# A minibinder at the asparagine loop of a Bdellovibrio redox enzyme family protein

An asparagine in a short loop between helices was the most distinctive residue of this site: in the starting model, the binder's backbone hydrogen-bonded to it along the end of its first helix and the turn beyond. The target was an iron-containing redox enzyme family protein from Bdellovibrio, possibly a single domain of it, and the binder was a 69-residue minibinder. All structures and binding effects described here were computed, and none was measured.

Target sequence: MEKKQLATIMDREIKALGDKIMDCPWDNPEFYKNWLAQTYYLIRHTTKFLALSAARLPVDDRDHHYAMLHHIQEELNHDFMPLKDLENMGGKLAQYPELPETEMIRQLQYYWIEFENPLSLCGYAFLLEGAAKFHGPQLLEVLEKHYGKKATVHLRVHAVVDQDHYEEGQKFLELLSEKDCDYIAKNMLQSAVLYSRMVERMAEQCKSKARKAA

Starting binder: RKEEIRLAVKVASIAPVRDLEEFAPVADLLAELLDGNDAALDRLVERVIELYQREGVSREEAERRIAAA

A model of the two together, with the target as the first chain:
């Protein structure tokens, strides 16, 4: 597909996922703590995704190869931030095991990188960074109100840096072939389905837990 | 102010930490900067230098790595 077609799909999927995320029960501290844990289980893989993608890109595709390498440096240690927020909420990681949907999201990225096309990772990255750019400030306002600034450091940081990442990603799109755009779009659609299922399961779990506590 | 936050996040990213216990002081200083305490940036840089020195990296080399971030 052409880059313009990919951009249209990206706008649609980012908006749809952002609307889904905003409908979640963020005022429930069990939902938020579980979301912090699932975020950790995902983003602890980001540097490995980028390293594997960079290694599989041809050296002659210098722009894409180097972009992946530079992005690694920006993602180092970022998995500790949701863990710190979780601790500031009084939670422990062991209370919130990795969900099947969460595990499938990271397994999907390794599949794309290893067996199909390393640039497909961009579909996952653009989806999440786009949602953070366009919906993150609204979500952050809600979370700070309910849980305070000390328990929202992960999102406060990403509200600043993911705007830059999404804008850099737009430059990256200009370098893509039509075939690369096909793979990126397919992974974005699959990632959106899985992420939506993940947050739906978390919403179901916090409703069940609230009934038992009552 | 965003530029100071961007710099602080880059410095936190290169911190040679092994686990959350080692990262927690870095995260606390980042939170202070996000809260508007501008002095937290210098303290964050100093904390990361101390972490590098613990790993056997000279202060001069640690400063070069931070400047390159």
């Amino acid at each position: 597909m052409e880059k313009k077609q990919l951009a249209t799909i990206m706008d649609r999927e980012i908006k749809a996922l952002g609307d889904k995320i905003m409908d979640c029960p963020w005022d429930n501290p069990e939902f938020y703590k579980n979301w912090l844990a699932q975020t950790y289980y995902l983003i602890r893989h980001t540097t490995k995704f980028l390293a594997l993608s960079a290694a599989r890109l041809p050296v002659d595709d210098r722009d894409h190869h180097y972009a992946m390498l530079h992005h690694i440096q920006e993602e180092l240690n970022h998995d500790f931030m949701p863990l710190k927020d979780l601790e500031n909420m009084g939670g422990k990681l062991a209370q919130y095991p990795e969900l099947p949907e969460t595990e499938m999201i990271r397994q999907l990225q390794y599949y794309w990188i290893e067996f199909e096309n390393p640039l497909s990772l961009c579909g996952y990255a653009f989806l999440l960074e786009g949602a953070a750019k366009f919906h993150g400030p609204q979500l952050l306002e809600v979370l700070e109100k309910h849980y305070g600034k000390k328990a929202t450091v992960h999102l406060r940081v990403h509200a600043v840096v993911d705007q830059d990442h999404y804008e850099e990603g737009q430059k990256f799109l200009e370098l893509l072939s039509e075939k690369d755009c096909d793979y990126i779009a397919k992974n974005m659609l699959q990632s959106a389905v899985l992420y939506s299922r993940m947050v739906e399961r978390m919403a179901e779990q916090c409703k069940s837990k609230a009934r038992k506590a009552a | 102010r965003k530029e100071e936050i961007r710099l602080a996040v880059k410095v936190a990213s290169i911190a040679p930490v092994r686990d959350l216990e080692e990262f927690a002081p870095v995260a606390d200083l980042l939170a202070e900067l996000l809260d508007g305490n501008d002095a937290a940036l210098d303290r964050l840089v100093e904390r990361v230098i101390e972490l590098y020195q613990r790993e056997g990296v000279s202060r001069e080399e640690a400063e070069r790595r931070i400047a390159a971030a």

Each trial changed the best design so far, called the parent, and was compared with it. All mutations were in the binder, and every residue numbered above 69 belongs to the target.

## The N77 loop and its flanks

Trial 1 was A12S. Binder A12, in helix 1, hydrogen-bonded through its backbone to target N77. The predicted call was that binding stayed about the same, and the parent was kept. S12 made the same bond, while binder F23 lost touch with target M81. A backbone bond does not need a particular side chain, which probably explains why another small residue was tolerated.

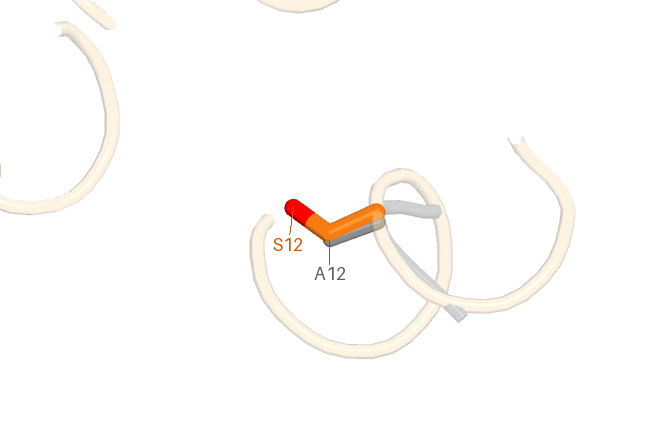
A12S, with no target residue near enough to be drawn; close-ups show the old side chain in gray, the new one in orange and target residues in blue. The close-ups each come from a single predicted structure, whose polar contacts are dashed; the discussion ignores those that don't recur across predictions.

Trial 2 combined R6K and L20Q. In helix 1, R6 lay against target D164 and formed a salt bridge with it; in helix 2, L20 rested on target F80, L83 and K84. The double change hurt predicted binding and was dropped. K6 kept the salt bridge but leaned on V160 instead, and Q20 reached F80 and L83 without K84. A polar amide may be a poor substitute for leucine on that greasy patch, but the two mutations were never tested apart.

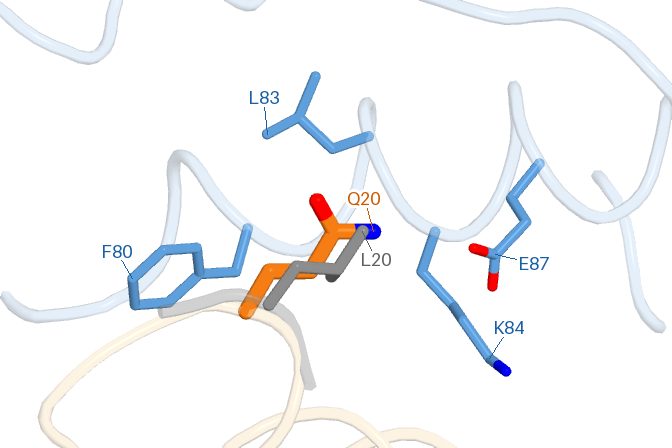
L20Q with target F80, L83, K84 and E87.

Trial 3 made A15V in the loop after helix 1, where the backbone of A15 bonded to target N77. This variant was predicted to bind less tightly than the parent and was set aside. V15 still made the bond, so the contacts did not explain the loss. A branched side chain may have been awkward for the shape of the turn.

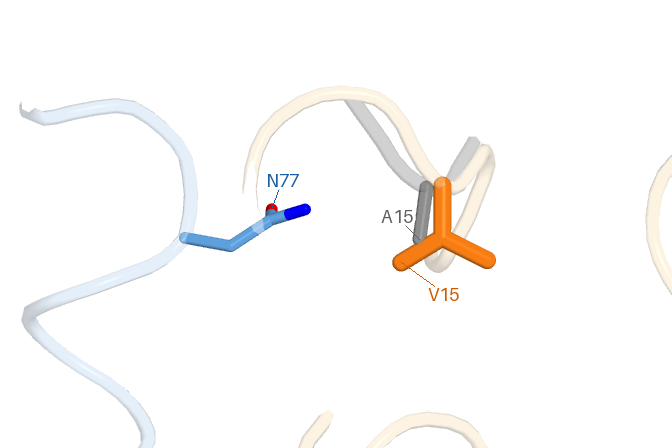
A15V beside target N77.

## Helix 2 near target R156

Trial 4 was L34R. Binder L34 lay against target R156 and also hydrogen-bonded to it through the backbone. All told, predicted binding was far weaker, and the parent stayed. The variant could not be placed on the target with confidence, so no new contacts could be read. Replacing a hydrophobic side chain with a positive one next to the target's own arginine was a plausible cause.

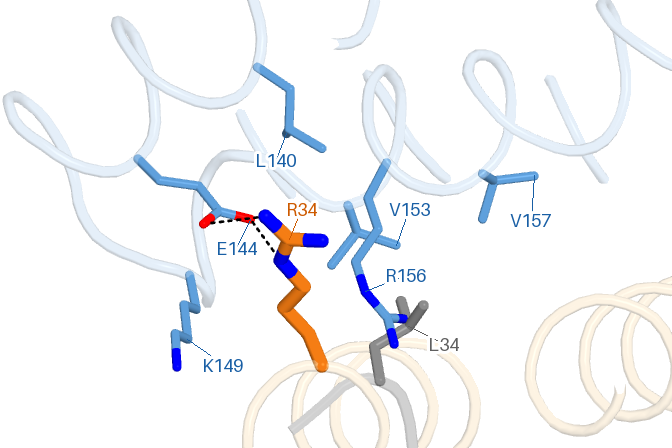
L34R with target L140, E144, K149, V153, R156 and V157.

Trial 5 looked at A31V, also in helix 2, where the alanine only grazed target V153 and R156. The prediction was reduced binding, and the mutation was not kept. V31 met target K150, and binder D35 gained a salt bridge to K149. The added contacts brought no benefit, perhaps because the extra bulk disturbed how the helix sat against the target.

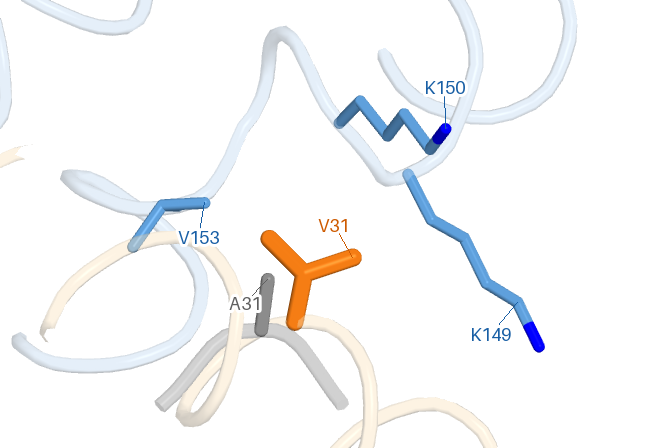
A31V with target K149, K150 and V153.

## Around target N77 and F80

Trial 6 returned to the binder's loop with A15L, replacing the alanine whose backbone bonded to target N77. The change hurt predicted binding severely and was discarded. That bond survived, but binder S13 no longer rested against target L76. With valine worse and leucine far worse, position 15 appeared to need a small side chain, possibly so that the turn could sit close to the target loop.

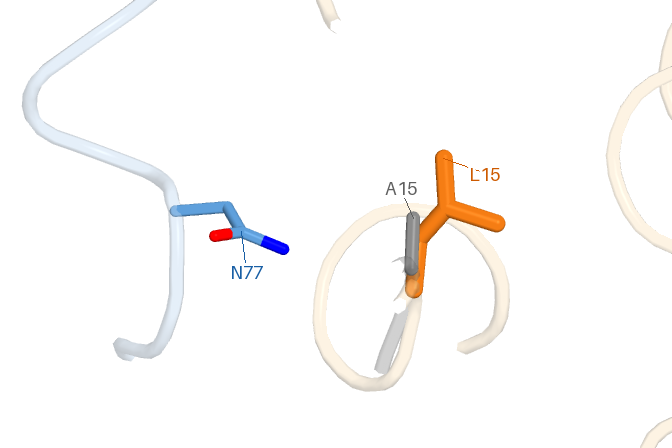
A15L beside target N77.

Trial 7 paired S13L with D19Y. S13 in helix 1 touched target L76 and hydrogen-bonded to the L76 backbone, to H78 and, through its own backbone, to N77. D19, in the binder's loop, only brushed F80. The variant was predicted to bind far less tightly than the parent, which was retained.

L13 lay against E74, N77 and H78 and kept the backbone bond to N77, but the bonds to L76 and H78 were gone. Y19 still hardly reached F80. Elsewhere, A12 lost its bond to N77 and R6 no longer lay against D164. Removal of the serine hydroxyl was the likelier cause, although a cost from the tyrosine could not be excluded.

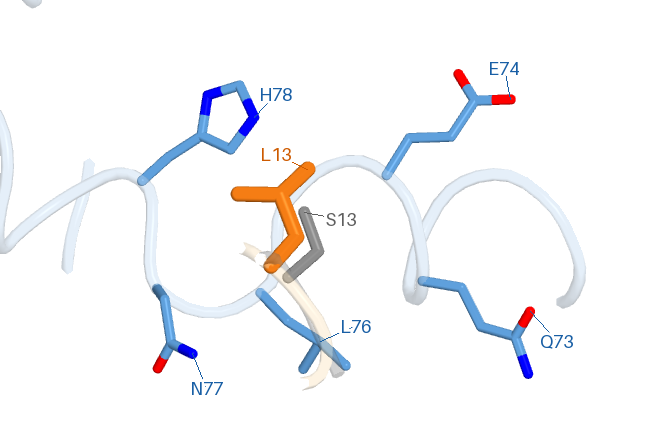
S13L with target Q73, E74, L76, N77 and H78.

Trial 8 was F23Y in helix 2, where the phenylalanine ring sat against target N77, F80 and M81. Overall, the variant was modelled to bind no differently, and the parent stood. Y23 touched the same residues. The ring presumably did the work in both versions, with the hydroxyl finding no partner.

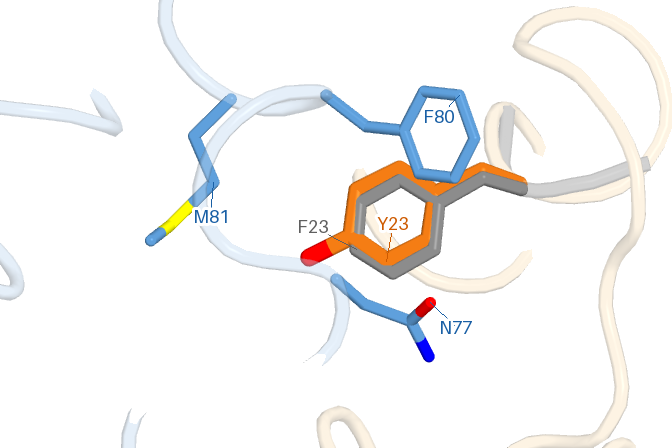
F23Y with target N77, F80 and M81.

Trial 9 examined D19N alone, at the loop position just within reach of target F80. The predicted call was essentially no effect, so D19 stayed. N19 was as marginal a contact as the aspartate had been, suggesting that the negative charge there mattered little to the interface.

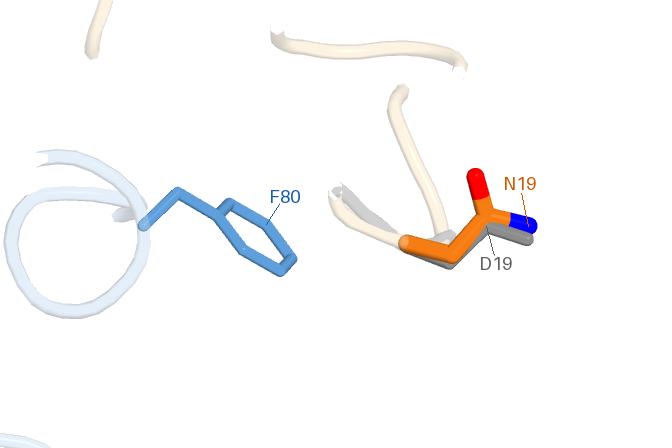
D19N near target F80.

Trial 10 combined I5V and A12F in helix 1. I5 rested on target V160, and A12 made its backbone bond to N77. Together the changes hurt predicted binding, and neither was carried forward. V5 still touched V160, as binder K2 now did, and F12 kept the backbone bond while adding contact with N77, H78 and M81. However, binder V9 lost target V157, and F23 lost N77. The new ring may have crowded out existing contacts, though the shorter residue at position 5 could also have contributed.

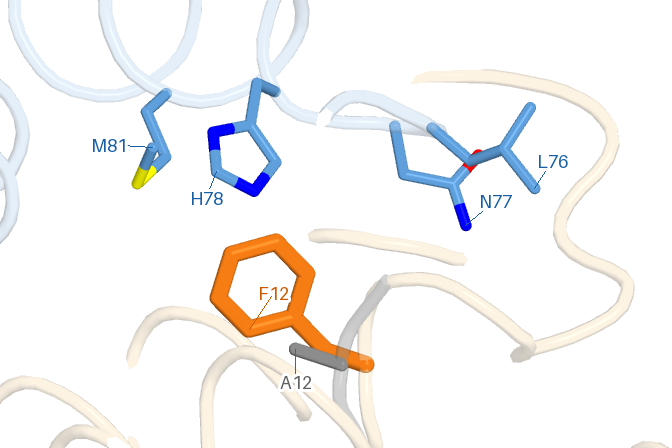
A12F with target L76, N77, H78 and M81.

## The target-facing sides of both helices

Trial 11 was A31W, replacing the alanine that lightly touched target V153 and R156. The variant was predicted to bind much less tightly than the parent and was dropped. W31 pressed against K150 and V153, and binder D35 exchanged its salt bridge with R156 for one with K149. The penalty had grown from valine to tryptophan, consistent with a space too narrow for much more than a methyl group.

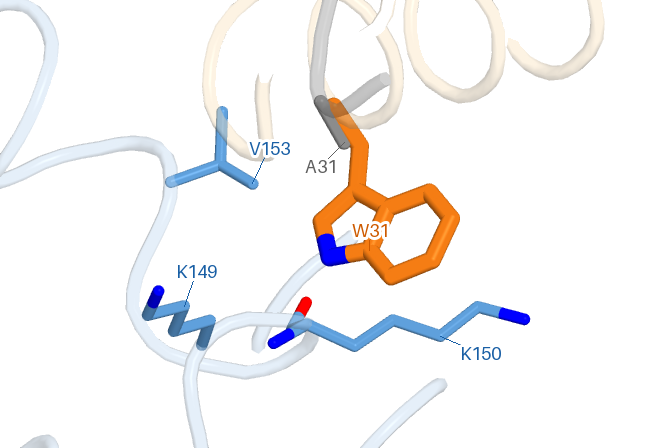
A31W with target K149, K150 and V153.

Trial 12 made K2L at the start of helix 1, where the lysine had only glancing contact with target V160 and Q163. On balance, predicted binding was about the same, and the parent was unchanged. L2 settled against V160, but a small hydrophobic contact at this probably exposed edge seemed to be worth little.

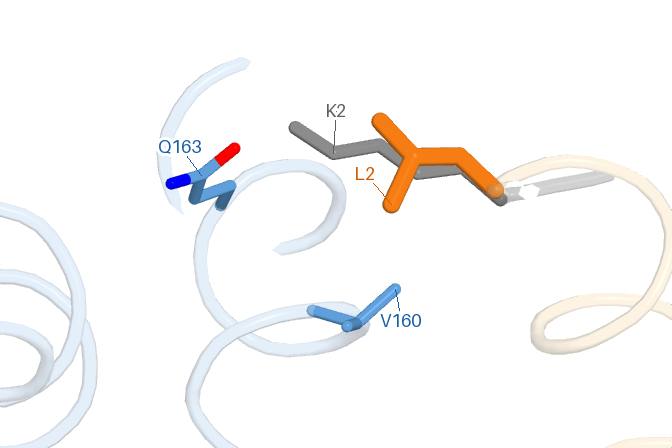
K2L with target V160 and Q163.

Trial 13 looked at A27Y in the middle of helix 2, where the alanine touched target K84. The prediction was enhanced binding, and this variant became the parent. Y27 lay against M81, K84, D85 and V153, and hydrogen-bonded to D85, N88 and the backbone of K150. Binder A24 lost its close contact with K84, and D28 lost its salt bridge to the same lysine.

The tyrosine apparently filled a space that alanine had left open, with a ring to cover nonpolar surface and a hydroxyl to meet polar groups. That seemed to outweigh the lost salt bridge, as such pairs often contribute little when exposed to water.

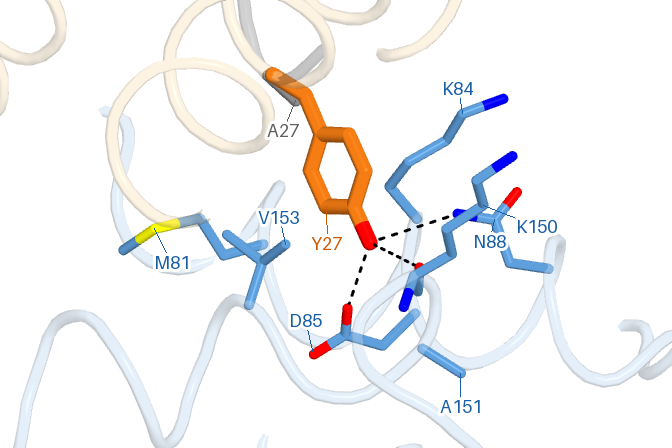
A27Y with target M81, K84, D85, N88, K150, A151 and V153.

Trial 14 added A24S to the new parent, in which A24 now only skimmed target K84. The change was neutral for predicted binding and was not adopted. S24 formed a hydrogen bond to K84, but this may simply have replaced bonds that both groups could make with water.

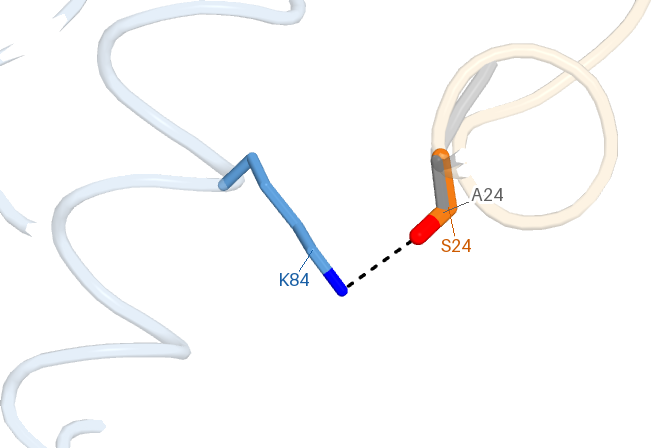
A24S beside target K84.

Trial 15 combined K2R and L7F in helix 1. K2 lay at the fringe of target V160 and Q163, and L7 had no consistent contact with the target. The variant was predicted to bind more tightly than the parent, and both mutations were kept. R2 hydrogen-bonded to Q163 and the backbone of V160, binder S13 gained a bond to the backbone of E74, and F7 stayed clear of the interface. Arginine's broad array of hydrogen-bond donors offered the more direct explanation, but F7 could have acted through the binder's own fold, and neither mutation was tested alone.

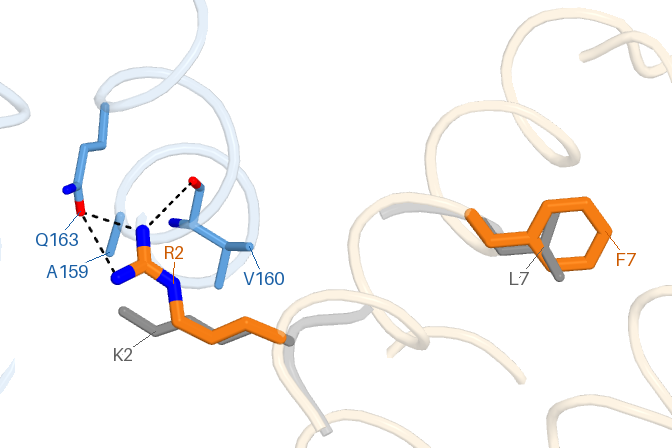
The K2R and L7F variant, with target A159, V160 and Q163.

## What the target wanted from a binder

The best design carried K2R, L7F and A27Y. It was predicted to bind far better than the starting binder, and its interface was modelled with confidence.

Final binder: RREEIRFAVKVASIAPVRDLEEFAPVYDLLAELLDGNDAALDRLVERVIELYQREGVSREEAERRIAAA

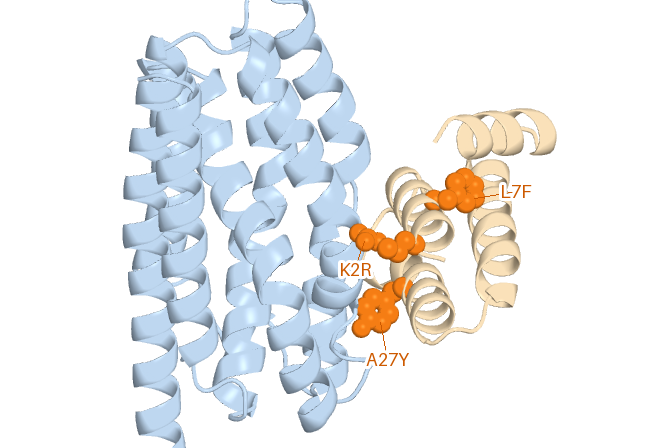
The whole final complex, with the target in pale blue, the binder in pale orange and the side chains that differ from the start as orange spheres.

At the target's N77 loop, the predictions favored a close approach by the backbone of binder positions 12, 13 and 15. Alanine or serine served at 12 and alanine at 15, while serine at 13 bonded to target E74, L76 and H78. Beside the loop, target F80 was covered by binder V17, L20 and an aromatic ring at 23, either phenylalanine or tyrosine. The clearest gain from a single mutation came from tyrosine at 27, reaching between target M81, D85, N88 and V153.

On the other side of the site, the favored design placed hydrophobic I5 and V9 against target V157, V160 and V161, and L34 against R156. It paired binder R6 with target D164 and binder D35 with target R156. Arginine at 2, adopted together with F7, added hydrogen bonds at the edge.

The predictions argued against larger side chains at 15 and 31 and against arginine at 34. Less firmly, because they came in pairs with other mutations, they disfavored bulk at 12, leucine at 13 and glutamine at 20. The mild changes at 19 and 24 made little difference. Extra contacts alone were a poor guide: added bulk paid off at 27, where there seemed to be both room for a ring and partners for its hydroxyl.